Mutations in a minibinder against a Capnocytophaga lipocalin-like protein

The target is a lipocalin-like domain-containing protein from Capnocytophaga.

Target sequence: MKKFYFIFALLGVFACSEDEHMTADYFKAQQRDSRFFGKWAVINSKTFEEVVTVTFYSEYTETGEHFLIYRDTGEKNKRVEYYYTKGDRFYVLNPGSGFKVSASVNEYRYEFSDSDNILILQLYVNGELSNYKEFLKRK

Starting binder sequence: DLVAELKELYKEGDPRAVLIMMYDELRDKYAEQTDDEDEVAELAEEEFQEVQRAWKQAIQEAQ

Predicted starting complex, target first:
């Protein structure tokens, strides 16, 4: 028990620094690139069809608005996530639900084009930049 | 195999639209099993996190 607890304590310190960054309070306290703010359509890059609407809010509001609304399809199926930016990185927190669902964080590299009317998000998977990209068009 | 299915979707289509449909289907499934909206959300999100994990694995393997 002592040896096992000590090993977990060491891993907990390293994981704790990452896990502490996986909370809504941490995300709310961060800064955000103001070019994100507003309403965007996630588009299919081949057909240009709009898949979903996202709204990036500039700050948390007293009425329960969040920093990101990731789908405006109705109350039942609306997903709300938190975000922040640092350097060329964009982080999204899914805070989970209830005690069974842990929070998770997705990391993207972001880039603006077309006079900041196009936002390109490229996903990191297991700490490595992947070929997966999402394209958002300012509405 | 979920990872294999998601690899094909990554190659062929709009993966975001598919993920949204899967989430909606999970919500509908659990809404048939319980009237507790908080429980529906918890169960759907738990399973959807597995879908998202498989999606990330499929992306990694397809590169």
């Amino acid at each position: 028990m002592k040896k096992f607890y000590f090993i977990f304590a060491l891993l907990g310190v390293f994981a704790c620094s990452e896990d502490e960054h996986m909370t809504a309070d941490y995300f709310k306290a961060q800064q955000r690139d103001s070019r994100f703010f507003g309403k965007w359509a996630v588009i299919n890059s081949k057909t240009f069809e709009e898949v979903v609407t996202v709204t990036f809010y500039s700050e948390y509001t007293e009425t329960g608005e969040h920093f990101l609304i990731y789908r405006d399809t109705g109350e039942k199926n609306k997903r709300v996530e938190y975000y922040y930016t640092k350097g060329d990185r964009f982080y999204v927190l899914n805070p989970g639900s209830g005690f069974k669902v842990s929070a998770s964080v997705n990391e993207y590299r972001y880039e603006f084009s077309d006079s900041d009317n196009i936002l390109i998000l490229q996903l990191y998977v297991n700490g490595e930049l992947s070929n997966y990209k999402e394209f958002l068009k300012r509405k | 195999d979920l990872v294999a299915e998601l690899k094909e979707l990554y190659k062929e289509g709009d993966p975001r639209a598919v993920l949204i449909m899967m989430y909606d289907e999970l919500r509908d499934k659990y809404a048939e099993q319980t009237d507790d909206e908080d429980e529906v959300a918890e169960l759907a999100e738990e399973e959807f996190q597995e879908v998202q994990r498989a999606w990330k694995q499929a992306i990694q393997e397809a590169q």

All structures and binding effects described here are computed, and none is measured.

The first trial makes the mutation F48Y, and the binder's predicted hold on the target becomes tighter. On the binder's third helix, either ring lies against target R79. Elsewhere, binder Q49 and Q52 gain hydrogen bonds to target S104 and N106, while binder D14 loses its bond to target N44. The new hydroxyl has no evident partner, so the benefit may be indirect. F48Y is carried forward.

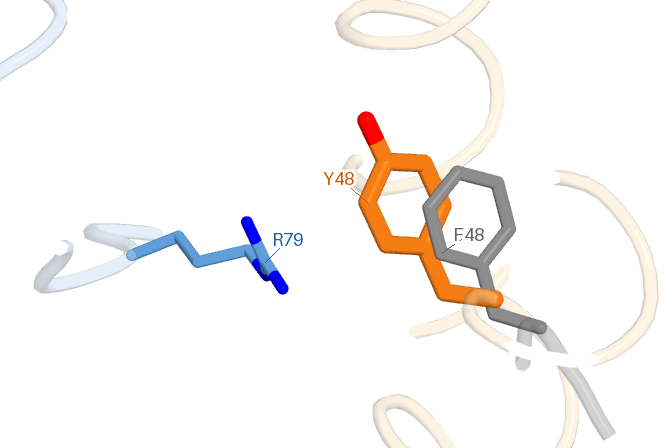
F48Y beside target R79, with the old side chain in gray, the new one in orange and the target in blue. Here and below, any dashes link polar atoms that lie close in one sampled model; the description keeps to bonds found in a majority of the models.

The G13S variant looks, in the model, like a far better binder than the best design so far. Glycine in this binder loop grazes target N44, S45 and K46, and serine grazes only K46, so the contacts do not explain the gain. Serine may help by restricting the loop's flexibility. G13S is kept alongside F48Y.

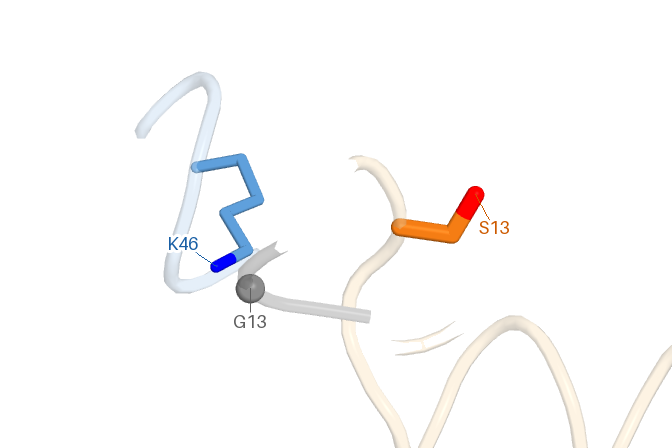
G13S near target K46, with the old binder laid onto the new pose.

Predicted affinity for E42A is severely compromised, and the glutamate stays. Binder E42, on helix 3, has no lasting contact with the target, and alanine only brushes target S97 and V101. Farther off, binder D14 loses its hydrogen bonds to target S45, although other contacts form. Nothing at position 42 itself accounts for so large a drop.

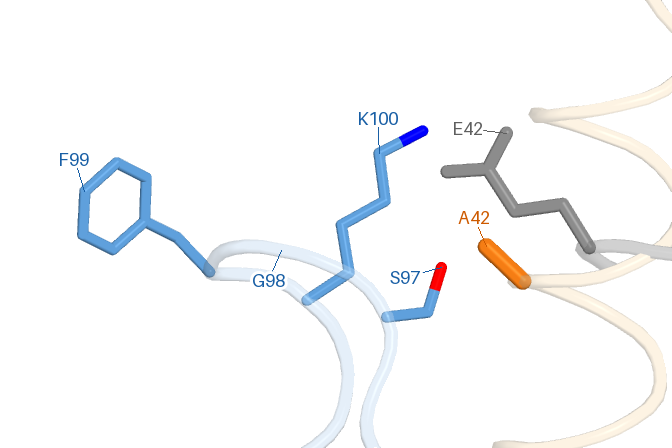
E42A with target S97, G98, F99 and K100.

Next comes E45P, and computed binding worsens greatly. Binder E45, on helix 3, forms a salt bridge with target R79, whereas proline finds no stable partner. The pose shifts, and binder Y23 and D24 lose contacts with target N77. Proline removes the charge and tends to disrupt helices, and either effect could contribute. E45 is retained.

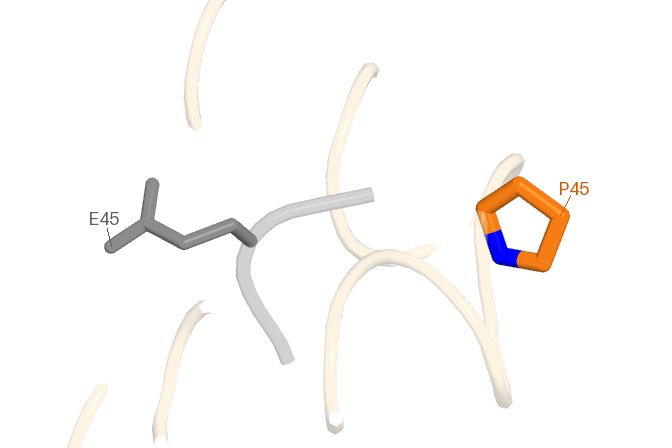
E45P, with the old binder laid onto the new pose.

Under E42Q, the interface is expected to become neither stronger nor weaker, so the best design so far stands. Glutamine skims target S97 and K100, where glutamate has no regular partner. Taken with the alanine result, this suggests that the charge is dispensable but a longer polar side chain is useful.

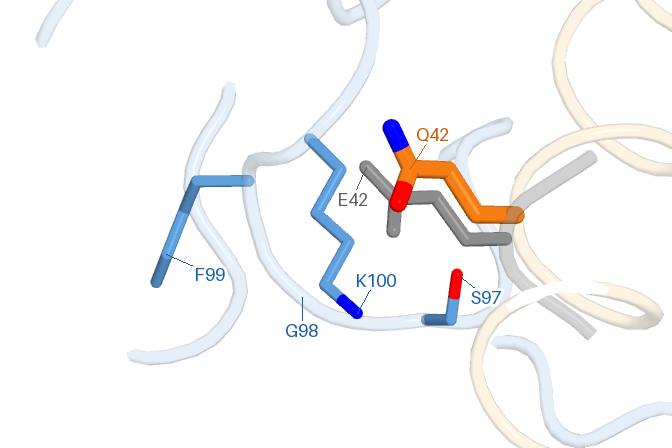
E42Q beside the target loop from S97 to K100.

With K56I, the modelled hold on the target is much looser, and the mutation is dropped. From helix 3, binder K56 hydrogen-bonds to target N106 and lies along L123 and V125. Isoleucine keeps only the V125 contact. Lysine probably suits this spot because its long aliphatic stem covers hydrophobic surface while its tip reaches a polar partner.

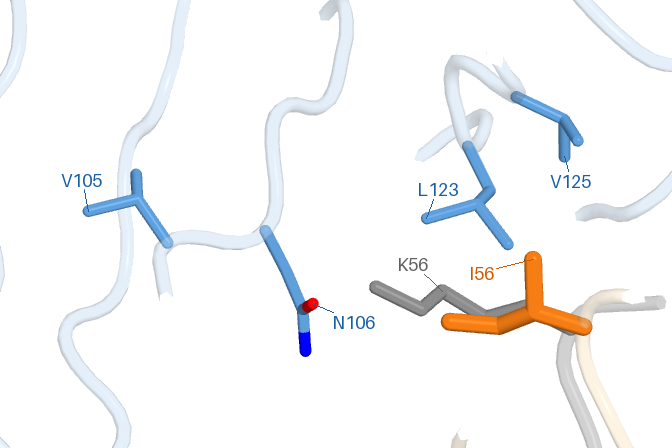
K56I among target V105, N106, L123 and V125.

The R27Y variant is predicted to bind far worse than the best design so far. Binder R27, on helix 2, rests against target N77, while tyrosine meets K78 instead. Binder D24 also trades its hydrogen bond to target N77 for one to T73, and binder Y23 loses touch with N77. Disturbing this cluster is a plausible cause, and R27 stays.

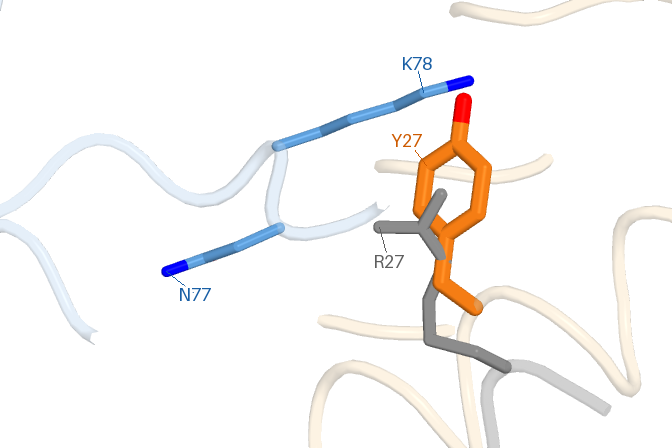
R27Y with target N77 and K78.

For R16Y, computed affinity falls sharply. Binder R16, early in helix 2, makes a salt bridge with target E134 and a hydrogen bond to Y108, though it sits near the like charge of target R71. Tyrosine hydrogen-bonds to R71 and lies against target V42 and E134, but gives up the salt bridge and the Y108 bond. Those apparently outweigh the repulsion, and arginine is kept.

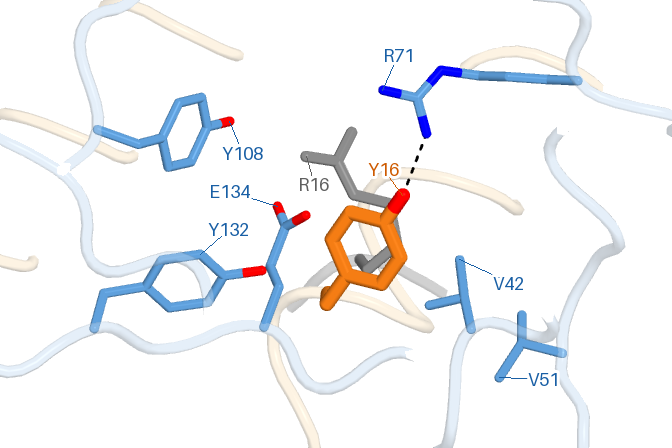
R16Y surrounded by target V42, R71, Y108 and E134.

The next trial is D28Y, and predicted binding worsens by a wide margin. Binder D28, on helix 2, pairs with target K76 in a salt bridge. Tyrosine replaces this with a hydrogen bond to target N77, which seems a poor exchange beside a positively charged loop. The mutation is set aside.

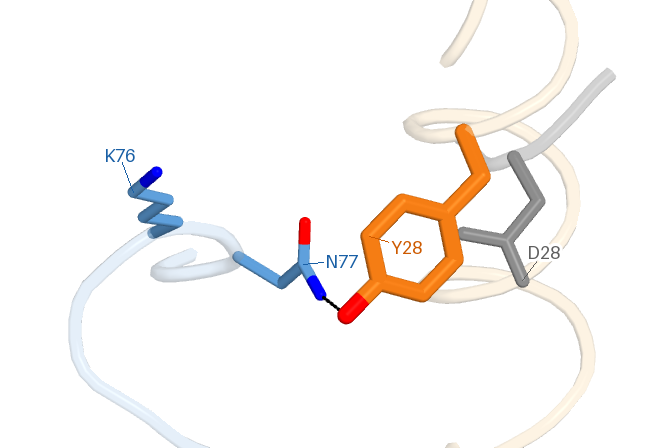
D28Y next to target K76 and N77.

Under D14S, the modelled interface becomes much weaker. Binder D14, in the loop before helix 2, sits against target N44 and hydrogen-bonds to both the backbone and side chain of S45. Serine makes only glancing contact with target V42, I43 and N44. It probably lacks the reach and the paired oxygens that let a carboxylate hold this loop, and D14 remains.

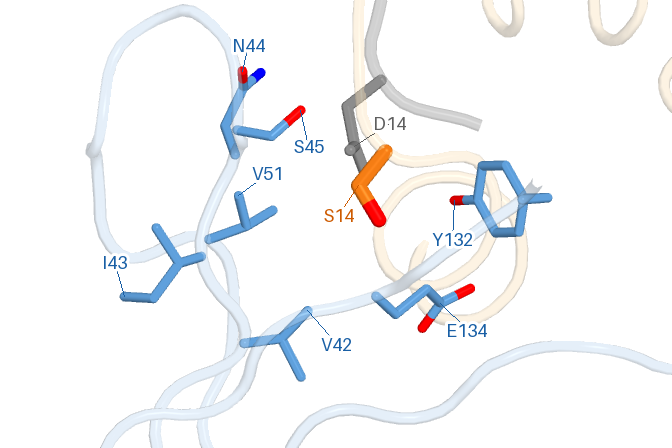
D14S with target residues including V42, I43, N44 and S45.

The mutation D28K leaves the binder's predicted grip far looser and is not kept. The salt bridge to target K76 disappears, and the new lysine settles on no partner. Charge repulsion may add to the cost, but neutral tyrosine also fares badly, so loss of the acid is the simpler explanation.

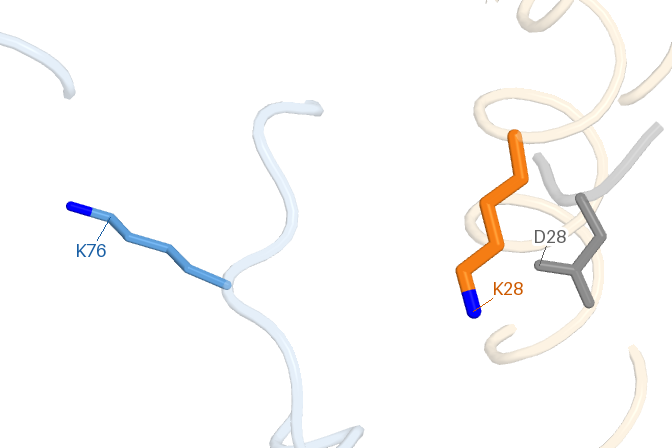
D28K and target K76.

In the model, Q49M looks like neither a better nor a worse binder than the best design so far. Binder Q49, on helix 3, touches target V101 and hydrogen-bonds to S104, while methionine leans on target A103. The new nonpolar contact may offset what is lost. Q49 stays.

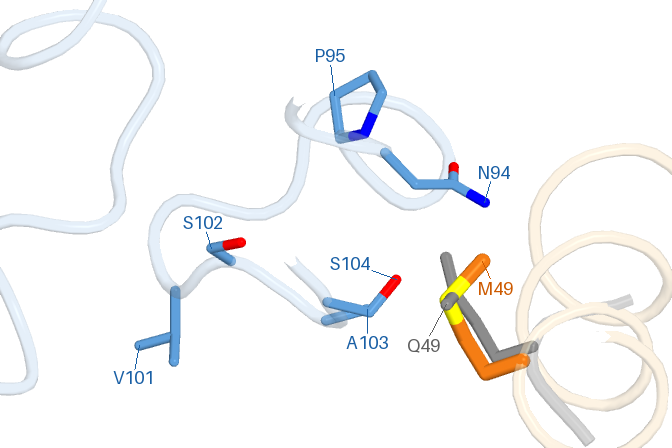
Q49M near target N94, V101, A103 and S104.

Expected affinity for S13D is heavily compromised, so serine is retained. Serine brushes target K46, and aspartate brushes N44 and K46 without forming a salt bridge. These light contacts leave the drop unexplained, though a further acid directly beside binder D14 could unsettle the loop.

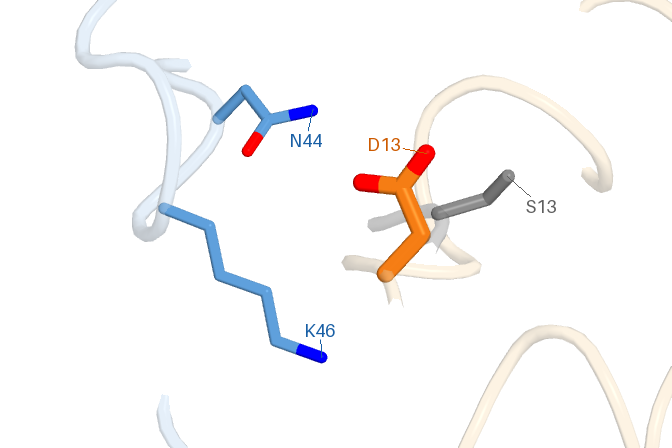
S13D beside target N44 and K46.

With E45Y, computed binding worsens greatly, and the mutation is discarded. Glutamate pairs with target R79, but the tyrosine variant cannot be placed reliably on the target, so its contacts are uncertain. Both tyrosine and proline remove the carboxylate, which suggests that the R79 salt bridge matters.

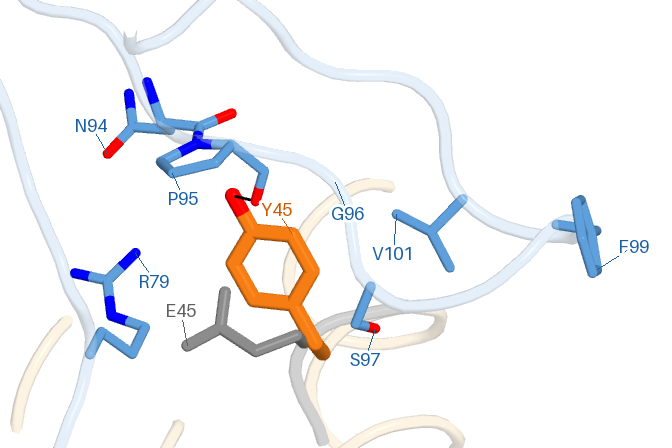
E45Y with target residues including R79, N94, S97 and V101.

Under I20Y, the interface is predicted to become far weaker. Binder I20, on helix 2, nestles against target V52 and T73, while tyrosine touches V52 and R71. The larger, more polar ring may fit poorly in a space suited to a compact hydrophobic side chain. I20 is kept.

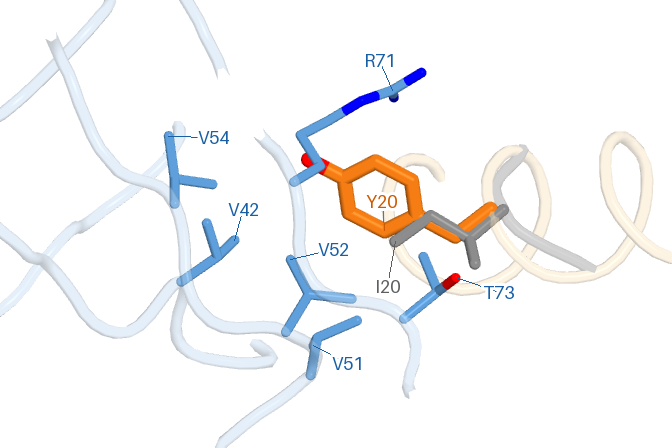
I20Y among target V51, V52, R71 and T73.

After Q60S, the modelled hold is neither tighter nor looser, and the best design so far is unchanged. Binder Q60, late in helix 3, contacts target V125 and hydrogen-bonds to N126. Serine keeps the V125 contact without that bond, which therefore seems to contribute little.

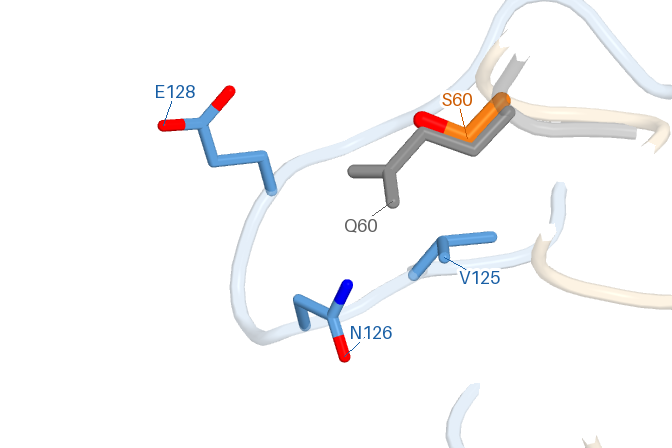
Q60S near target V125, N126 and E128.

The Y10F variant is predicted to bind better than the best design so far, and it is carried forward. On binder helix 1, either ring only grazes target K46. Elsewhere, binder D24 gains a salt bridge with target R71, and binder R16 no longer crowds that positive charge, though binder Q49 loses its bond to target S104. Better charge pairing may explain the gain, but how removing the hydroxyl brings it about is unclear.

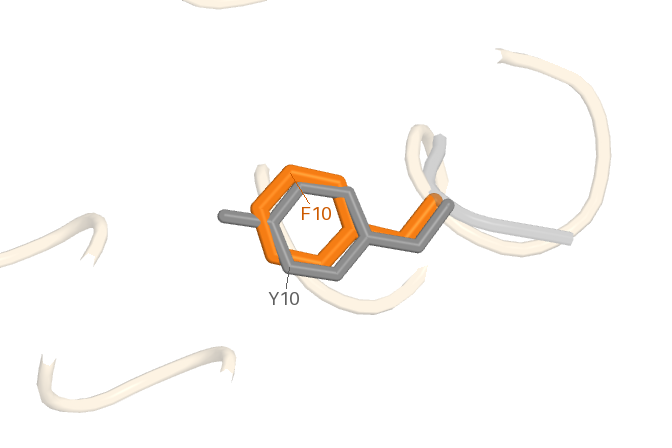
Y10F on the binder.

Computed affinity for E50D is essentially unaltered, and the mutation is not adopted. Neither acid at this helix 3 position engages the target consistently. Binder E46 and K56 lose contacts with target S97 and V125, respectively, at no apparent cost.

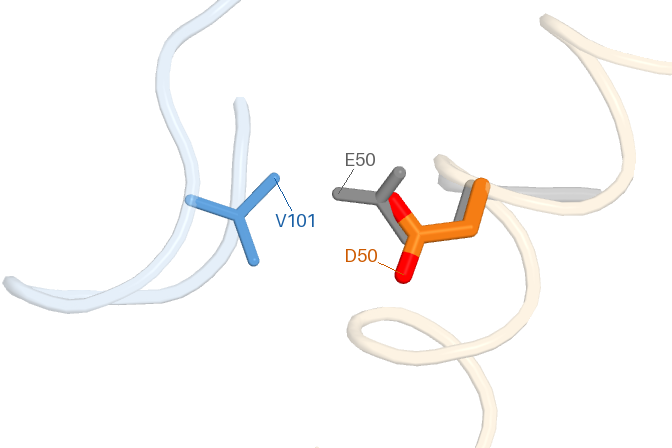
E50D with target V101.

The best design overall is Y10F/G13S/F48Y, which has a confidently modelled interface and is predicted to bind far better than the start.

Final binder sequence: DLVAELKELFKESDPRAVLIMMYDELRDKYAEQTDDEDEVAELAEEEYQEVQRAWKQAIQEAQ

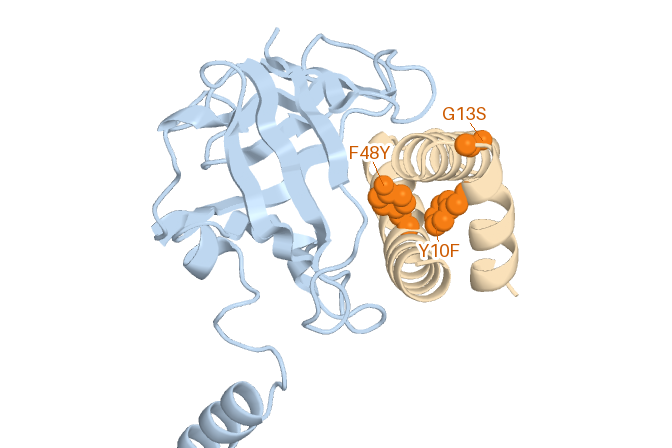
The whole final complex, with the target in pale blue, the binder in pale orange and the side chains that differ from the start as orange spheres.

Against this target, the predictions favor well-matched charged and polar side chains. On the binder, that means acids at 28 and 45 for target K76 and R79, arginine at 16 for target E134 and Y108, and aspartate at 14 for target S45. They also favor compact, hydrophobic I20 against target V52, R27 beside target N77, and K56 reaching target N106 and V125. Binder P15, W55 and I59 cover target Y132, and binder D24 pairs with target R71, though no trial varies these positions.

Around those anchors, the preferred binder residues are phenylalanine at 10, serine at 13, tyrosine at 48 and glutamate or glutamine at 42, while positions 49, 50 and 60 tolerate the substitutions tried. The predictions argue against tyrosine at 16, 20, 27, 28 or 45, proline at 45, lysine at 28, aspartate at 13, and the shorter side chains tried at 14, 42 and 56.